The target is a BON domain-containing protein from a Burkholderiales bacterium.

Target sequence: MNQANQLTPTPQKLREIANDIAKEAGISPGQVTIQANGNGGYTATVGGVSHSGSLKEVTDWARAEARRLAEESRSDDYGPGGM

Starting binder sequence: SLLNGPVSEAELKRLMIQLADAILDLIELAAKAKRTGKPADRRRFIRELRRVMRVFAAIRRQAARFPNKRIEEAIAQLRGDIDEVIEDA

This is the structural model for those sequences.
């Protein structure tokens, strides 16, 4: 098992960027997280859905997924009534 | 500043973590510049990219003095992260 995580962005920085992504999309800050895997890669989670990859890959994915989640929330009325 | 003299291995690792943080900021700046299309955002991205490249070059010079596989792997990962930003920009 590889332990490459000590030379990655700080946990505070990862949390800061994740919160910025959530704010930009208009979803709750707790809905976006980004963590180092311990294997040299990263895992982002948005609204319970996860994606793993390089730092850039997971941040790009998280940004797109957060936007999708925000749009789904605005149009997540499957019956009468609306936003 | 990185320095006319050698840094310790601990100082090098601290600088590498700071660079990793800066690369994450750079990724955000790249995404913003692409999203807004504003010349000012692109200029900020380019300025920060130049700073990151200068710091990376200095770290590589210092790392050559430490034959350490973990440092070498971290350098390669930092290089890869920067390359992805450049390739997408």
């Amino acid at each position: 098992m590889n332990q490459a995580n000590q030379l990655t962005p700080t946990p505070q920085k990862l949390r800061e960027i994740a919160n910025d992504i959530a704010k930009e999309a208009g979803i709750s800050p707790g809905q976006v997280t980004i963590q180092a895997n311990g294997n040299g890669g990263y895992t982002a989670t948005v609204g319970g859905v996860s994606h793993s990859g390089s730092l850039k890959e997971v941040t790009d994915w998280a940004r797109a997924e957060a936007r999708r989640l925000a749009e789904e929330s605005r149009s997540d009325d499957y019956g009468p009534g609306g936003m | 500043s990185l320095l006319n003299g050698p840094v310790s291995e601990a100082e090098l690792k601290r600088l590498m973590i700071q660079l990793a943080d800066a690369i994450l900021d750079l990724i955000e700046l790249a995404a913003k510049a692409k999203r807004t299309g504003k010349p000012a955002d692109r200029r900020r991205f380019i300025r920060e990219l130049r700073r990151v490249m200068r710091v990376f070059a200095a770290i590589r010079r210092q790392a050559a003095r430490f034959p350490n596989k973990r440092i070498e792997e971290a350098i390669a990962q930092l290089r890869g992260d920067i390359d992805e930003v450049i390739e997408d920009a």

All structures and binding effects described here are computed predictions, and none has been measured.

## Candidate 1: position 73

All told, swapping E to T at position 73 gives a binder predicted to hold the target more strongly. Neither side chain, on the binder's third helix, makes steady contact with the target, so the contacts do not explain the gain. T73 is carried forward.

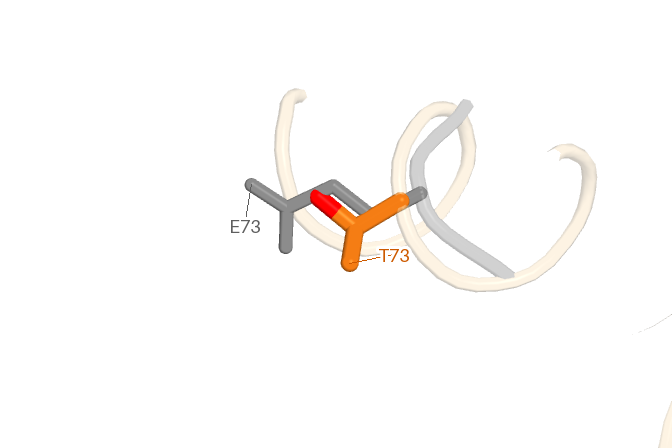
E to T at position 73, with no target residue near enough to draw; close-ups show the old side chain in gray, the new in orange and target residues in blue. Here and below, any dashes link polar atoms that lie close in one sampled model; a bond that most other predictions lack is treated as absent in the text.

## Candidate 2: position 77

With Q to Y at position 77, computed affinity is on par with the running best. On the third helix, Q77 only grazes the target's loop residue N39 and neighboring G40, whereas tyrosine rests against both and hydrogen-bonds to the N39 backbone. Elsewhere, binder D21 loses a hydrogen bond to target T10, which may offset the gain. Q77 stays.

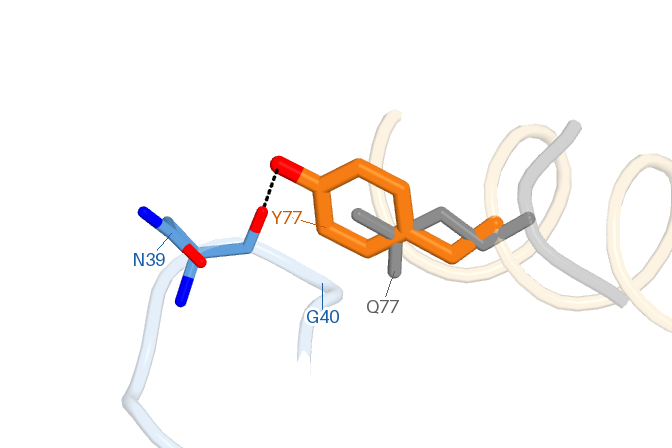
Q to Y at position 77, beside target N39 and G40.

## Candidate 3: position 76

Swapping A to R at position 76 has no appreciable effect on predicted binding. Even the long, charged arginine finds no lasting partner on the target from this third-helix site. A76 stays.

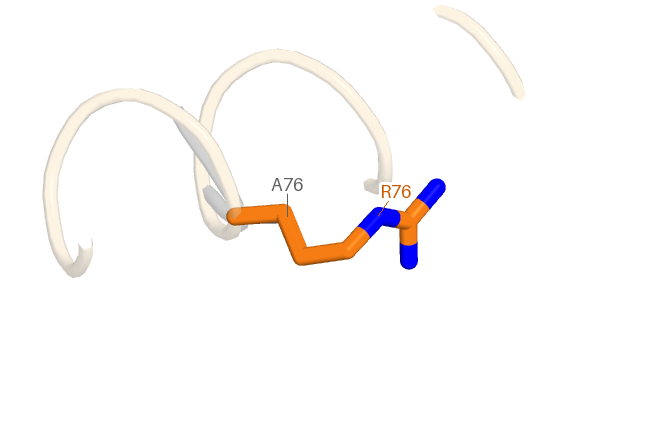
A to R at position 76, with no target residue close enough to show.

## Candidate 4: position 21

Overall, the variant with D to N at position 21 is predicted to bind more strongly. On the first helix, D21 hydrogen-bonds to both the backbone and side chain of target T10 and lies against T10 and K13. Asparagine keeps only the backbone bond and the contact with target K13.

Fewer contacts need not mean a poorer design. A neutral amide costs less to remove from water than a carboxylate of similar size, which may account for the gain. N21 is carried forward.

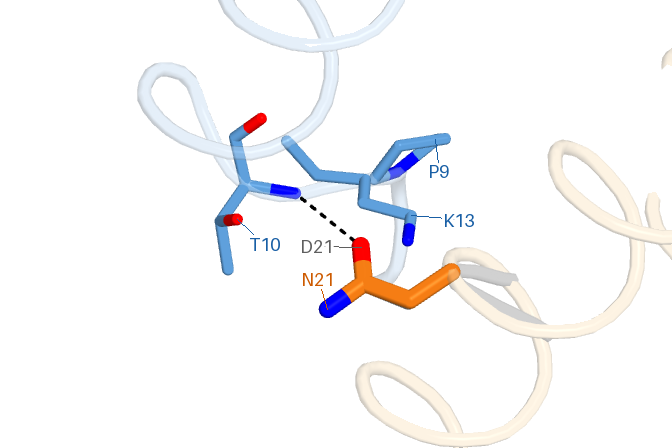
D to N at position 21, among target P9, T10 and K13.

## Candidate 5: positions 20, 70 and 74

With A to P at position 20, R to K at position 70 and A to L at position 74, modelled affinity declines relative to the running best. P20 adds target L7 to alanine's contacts with T8 and P9. K70 meets target N5, where arginine brushed L7, and L74 reaches Q6 as well as L7. Binder N21 gains contact with target P9 and binder L78 with L7, but binder K13 and I17 lose L7.

Proline lacks the backbone NH that a helix needs, so P20 is a plausible cause, though the effects cannot be separated. None of the swaps is kept.

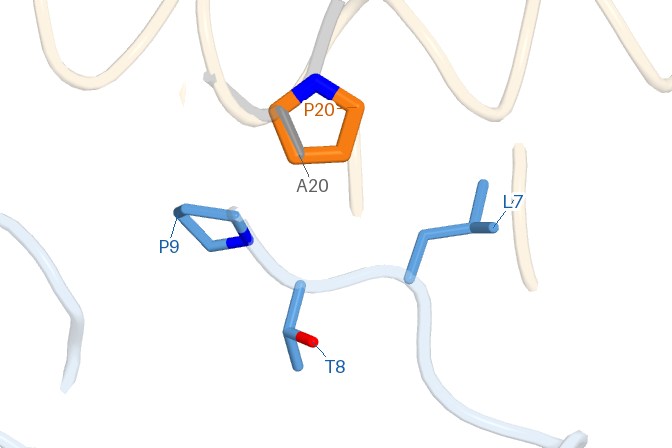
A to P at position 20, facing target L7, T8 and P9.

## Candidate 6: position 24

Swapping L to I at position 24 leaves predicted binding essentially unchanged. From the first helix, leucine nestles among target P9, K13, L14, I17 and L55. Isoleucine keeps all but L14, while binder E28 gains contact with target D20. This largely hydrophobic patch seems to accept either branching pattern. L24 stays.

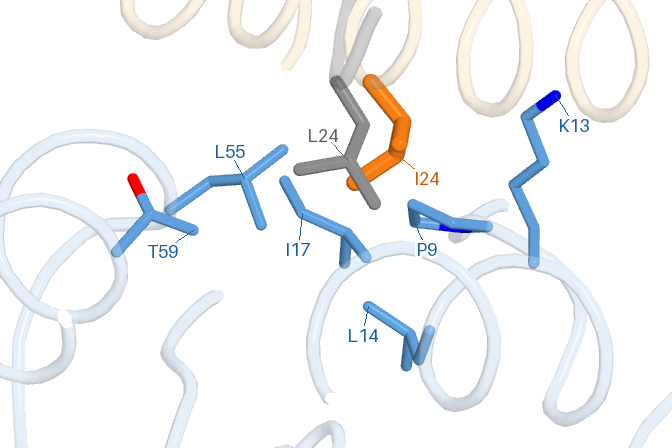
L to I at position 24, surrounded by target P9, K13, L14, I17, L55 and T59.

## Candidate 7: positions 28, 69 and 70

All told, the variant with E to M at position 28, K to P at position 69 and R to Q at position 70 is predicted to bind more strongly. On the first helix, E28 touches target I17 and forms a salt bridge with R63. Methionine gives up the bridge but lies against target I17, I21 and R63. Position 69 has no steady contact before or after, and Q70 skims target Q6 and L7, much as arginine skimmed L7. Binder L24 loses contact with target K13.

A flexible nonpolar side chain plausibly suits the target's isoleucines better than a carboxylate does, but no swap can be credited alone. M28, P69 and Q70 are all carried forward.

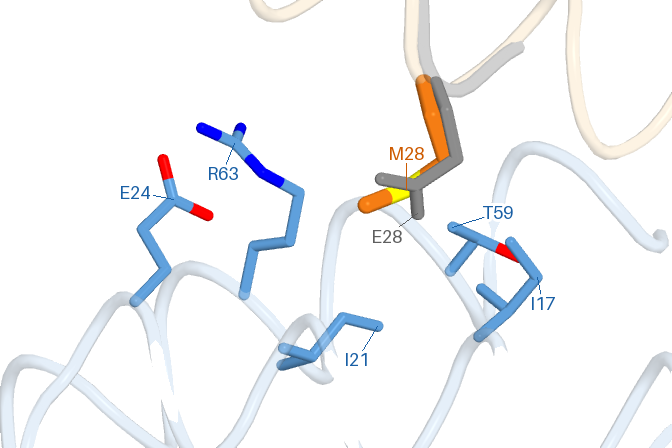
E to M at position 28, near target I17, I21, E24, T59 and R63.

## Candidate 8: position 16

With M to D at position 16, computed affinity falls far below the running best. Both side chains touch target L7 from the first helix, so the difference probably lies in their chemistry. Methionine offers leucine a nonpolar surface, while aspartate puts a charge against it and is also a poorer helix former. M16 stays.

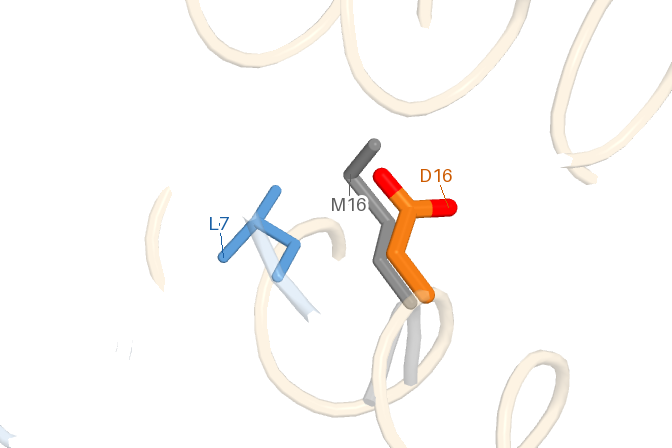
M to D at position 16, next to target L7.

## Candidate 9: position 77

Swapping Q to E at position 77 makes little difference to predicted binding. In the current running best, Q77 hydrogen-bonds to target N5. Glutamate loses that bond and settles against target G40, suggesting that the bond is dispensable. Q77 stays.

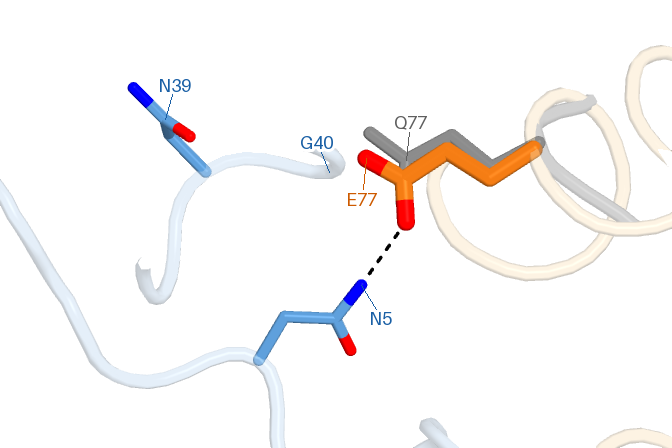
Q to E at position 77, near target N5, N39 and G40.

## Candidate 10: position 84

On balance, the variant with E to R at position 84 is expected to bind no differently. On the third helix, E84 hydrogen-bonds to target S54 and lies against K56, but sits near the like charge of E57. Arginine touches S54 and K56 with neither the bond nor that repulsion, and these changes may cancel. E84 stays.

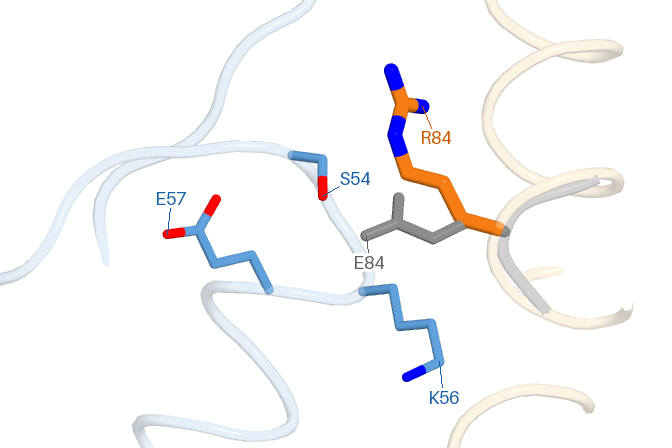
E to R at position 84, beside target S54, K56 and E57.

## Candidate 11: position 81

With D to A at position 81, modelled affinity matches the running best. The third-helix aspartate has only glancing contact with target L55, and alanine has no steady contact, so little appears to be lost. Binder Q70 gains a hydrogen bond to the backbone of target N5. D81 stays.

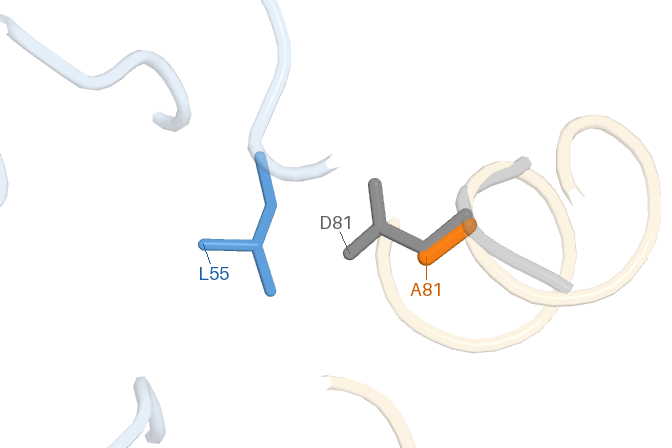
D to A at position 81, near target L55.

## Candidate 12: position 25

Swapping D to S at position 25 has no clear effect on predicted binding. The first-helix aspartate's salt bridge to target K13 becomes a serine hydrogen bond, and binder L24 regains contact with that lysine. A neutral polar partner seems sufficient here. D25 stays.

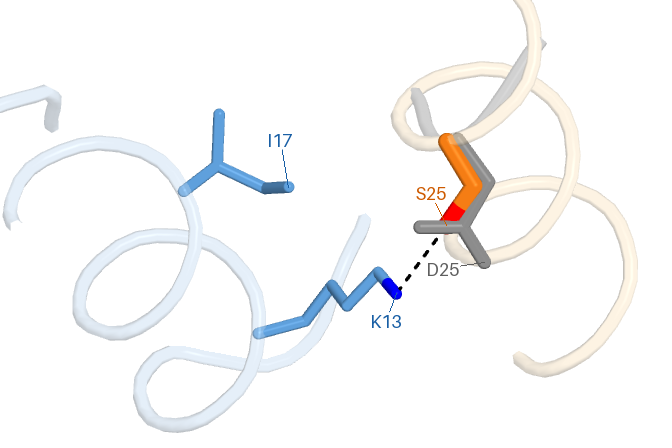
D to S at position 25, with target K13 and I17.

## Candidate 13: positions 17, 28 and 77

All told, the variant with I to Y at position 17, M to E at position 28 and Q to F at position 77 is predicted to bind far more weakly. Y17 touches target L7, as isoleucine does. E28 keeps target I17 but loses I21 and R63, and F77 trades the bond to target N5 for contact with N39 and G40. Binder L24 gains target K13, while binder I27 loses T59.

Position 77 has already tolerated an aromatic ring, so the reduced nonpolar contact at 28 and the added bulk at 17 are likelier causes, though neither is isolated. None of the swaps is kept.

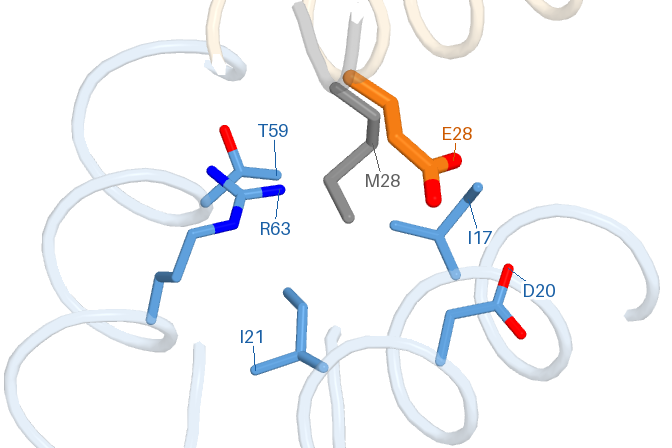
M to E at position 28, near target I17, D20, I21, T59 and R63.

## Candidate 14: position 84

With E to D at position 84, computed affinity is level with the running best. The shorter acid keeps the hydrogen bond to target S54 and the contact with K56, and is no longer close to the like charge of E57. Together with the arginine variant, this suggests a site tolerant of both length and charge. E84 stays.

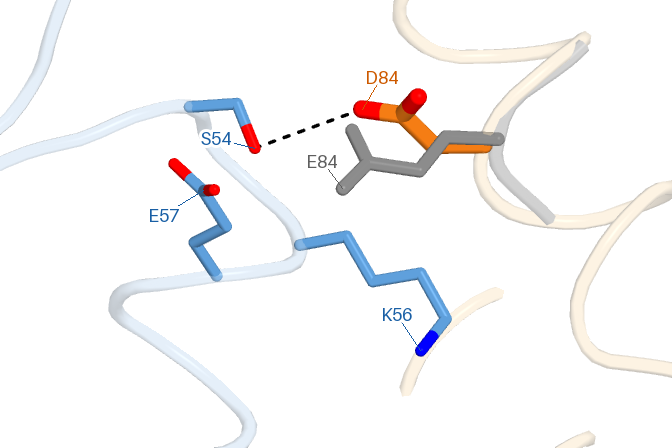
E to D at position 84, beside target S54, K56 and E57.

## Candidate 15: positions 21, 25 and 31

Together, N to P at position 21, D to N at position 25 and A to S at position 31 greatly weaken predicted binding. In the running best, these first-helix residues supply the bond to the target's T10 backbone, the salt bridge with its K13 and a contact with its R63. The variant cannot be placed on the target with confidence, so its contacts are unknown.

Proline cannot make asparagine's side-chain bond and may distort the helix, making it a suspect, although the swaps are not separated. None is kept.

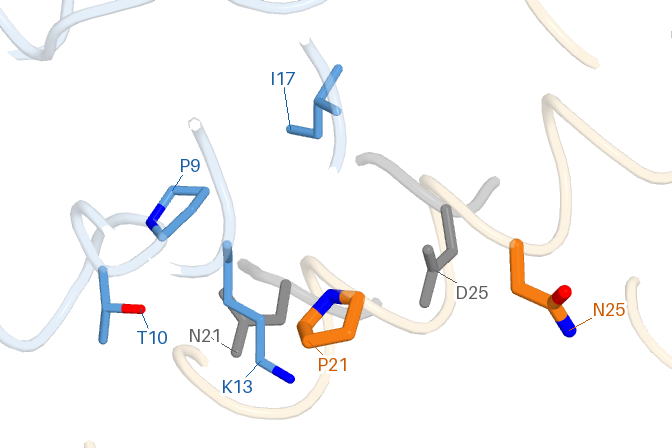
N to P at position 21 and D to N at position 25, with target P9, T10, K13 and I17.

## Candidate 16: position 21

Overall, the variant with N to Y at position 21 is predicted to bind much more weakly. Tyrosine touches target P9, T10 and K13 and hydrogen-bonds to T10, but asparagine's bond to the T10 backbone disappears. Binder A20 also loses target T8, and binder L24 loses L14. The ring is probably too large to let its neighbors sit closely. N21 stays.

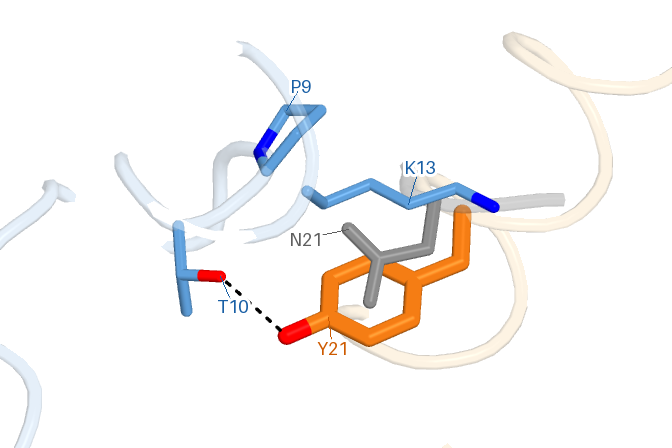
N to Y at position 21, among target P9, T10 and K13.

## Candidate 17: position 77

With Q to Y at position 77, now in the updated binder, modelled affinity is again on par with the running best. Glutamine's bond to target N5 gives way to a bond to the N39 backbone and contact with N39 and G40. The two arrangements appear to be worth about the same. Q77 stays.

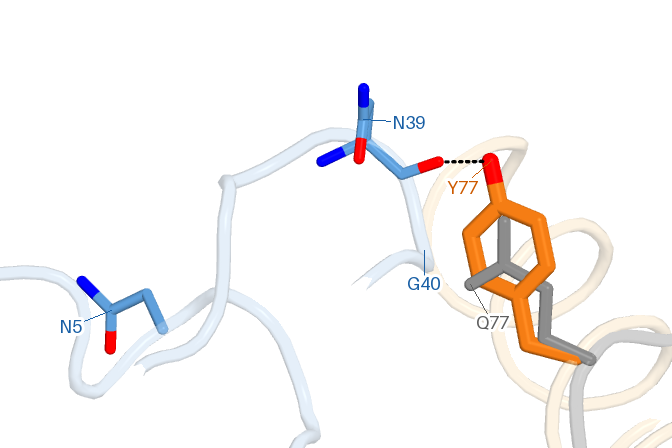
Q to Y at position 77, near target N5, N39 and G40.

## Candidate 18: position 17

Swapping I to L at position 17 weakens predicted binding. Leucine keeps isoleucine's contact with target L7 and adds T10. Binder Q70 gains target A4, while binder K13 loses L7. Both side chains are nonpolar and equal in size, so shape may matter here, although the contacts give no clear explanation. I17 stays.

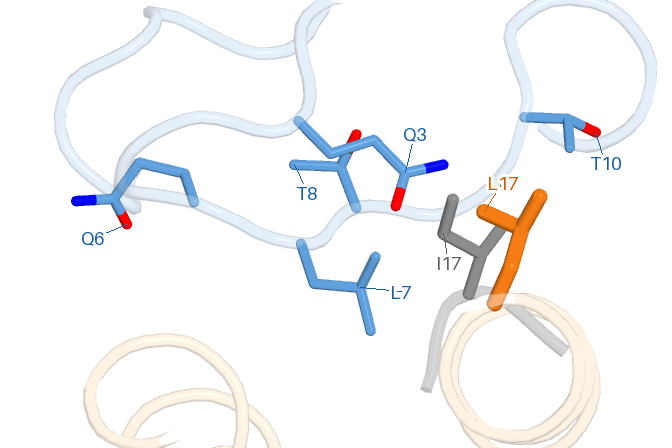
I to L at position 17, with target Q3, Q6, L7, T8 and T10.

## Candidate 19: position 74

All told, the variant with A to F at position 74 is expected to bind no differently. Alanine touches only target L7 from the third helix, whereas phenylalanine spans N5, Q6 and L7. Binder Q70 and Q77 gain hydrogen bonds to the backbones of target A4 and L7, respectively, and binder N21 meets P9. However, binder K13 and I17 lose target L7, and binder A20 loses T8. The target's loop seems to exchange one set of partners for another without net benefit. A74 stays.

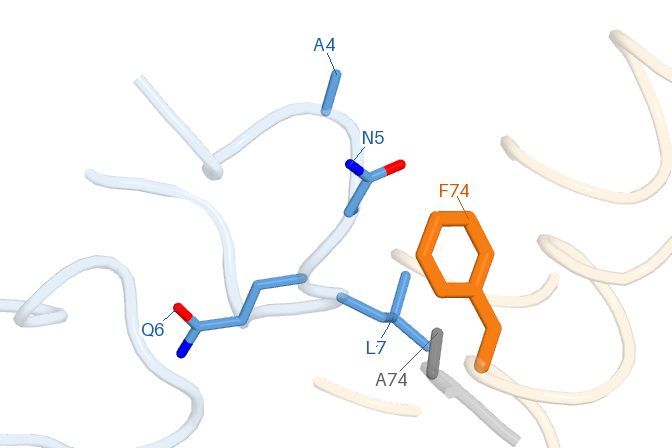
A to F at position 74, against target A4, N5, Q6 and L7.

## What the predictions favor

The best design overall is candidate 7, which is predicted to bind far better than the starting binder. It carries N21, M28, P69, Q70 and T73.

Final binder sequence: SLLNGPVSEAELKRLMIQLANAILDLIMLAAKAKRTGKPADRRRFIRELRRVMRVFAAIRRQAARFPNPQIETAIAQLRGDIDEVIEDA

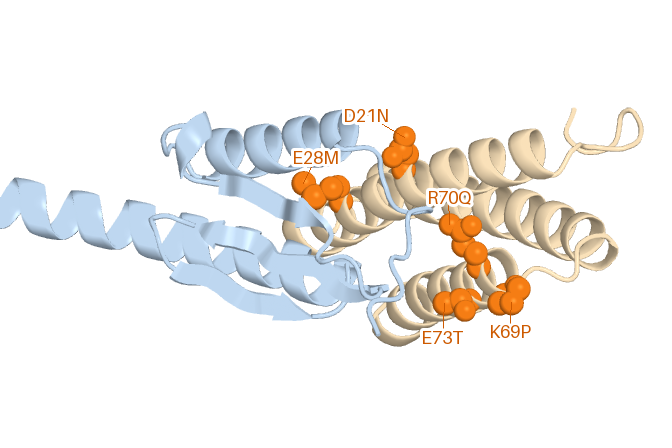
The final complex, with the target in pale blue, the binder in pale orange and side chains that differ from the start as orange spheres.

The binder's first helix carries most of the modelled interface. Around target L7, which binder K13 and A74 also touch, the predictions favor nonpolar M16 and I17, with isoleucine preferred to leucine at 17. Binder A20 sits against target T8 and P9, and position 21 does best with a compact, neutral amide that bonds to the target's T10 backbone.

Farther along, the target's helices appear to want hydrophobic side chains. Leucine or isoleucine serves at binder position 24, and binder I27 meets target L55, K56 and T59. Binder M28 covers target I17, I21 and R63, though its benefit is seen only alongside other swaps.

The polar contacts at binder positions 25, 77 and 84 tolerate the single swaps tried, without predicted gain. The salt bridges from binder R35 to target E24 and from binder D88 to target K56 remain untested.

The predictions argue against an acid at position 16, a bulky ring at 21 and, less certainly, proline at 20 or 21. Throughout, they favor side chains whose shape and polarity suit the target over those that merely add contacts.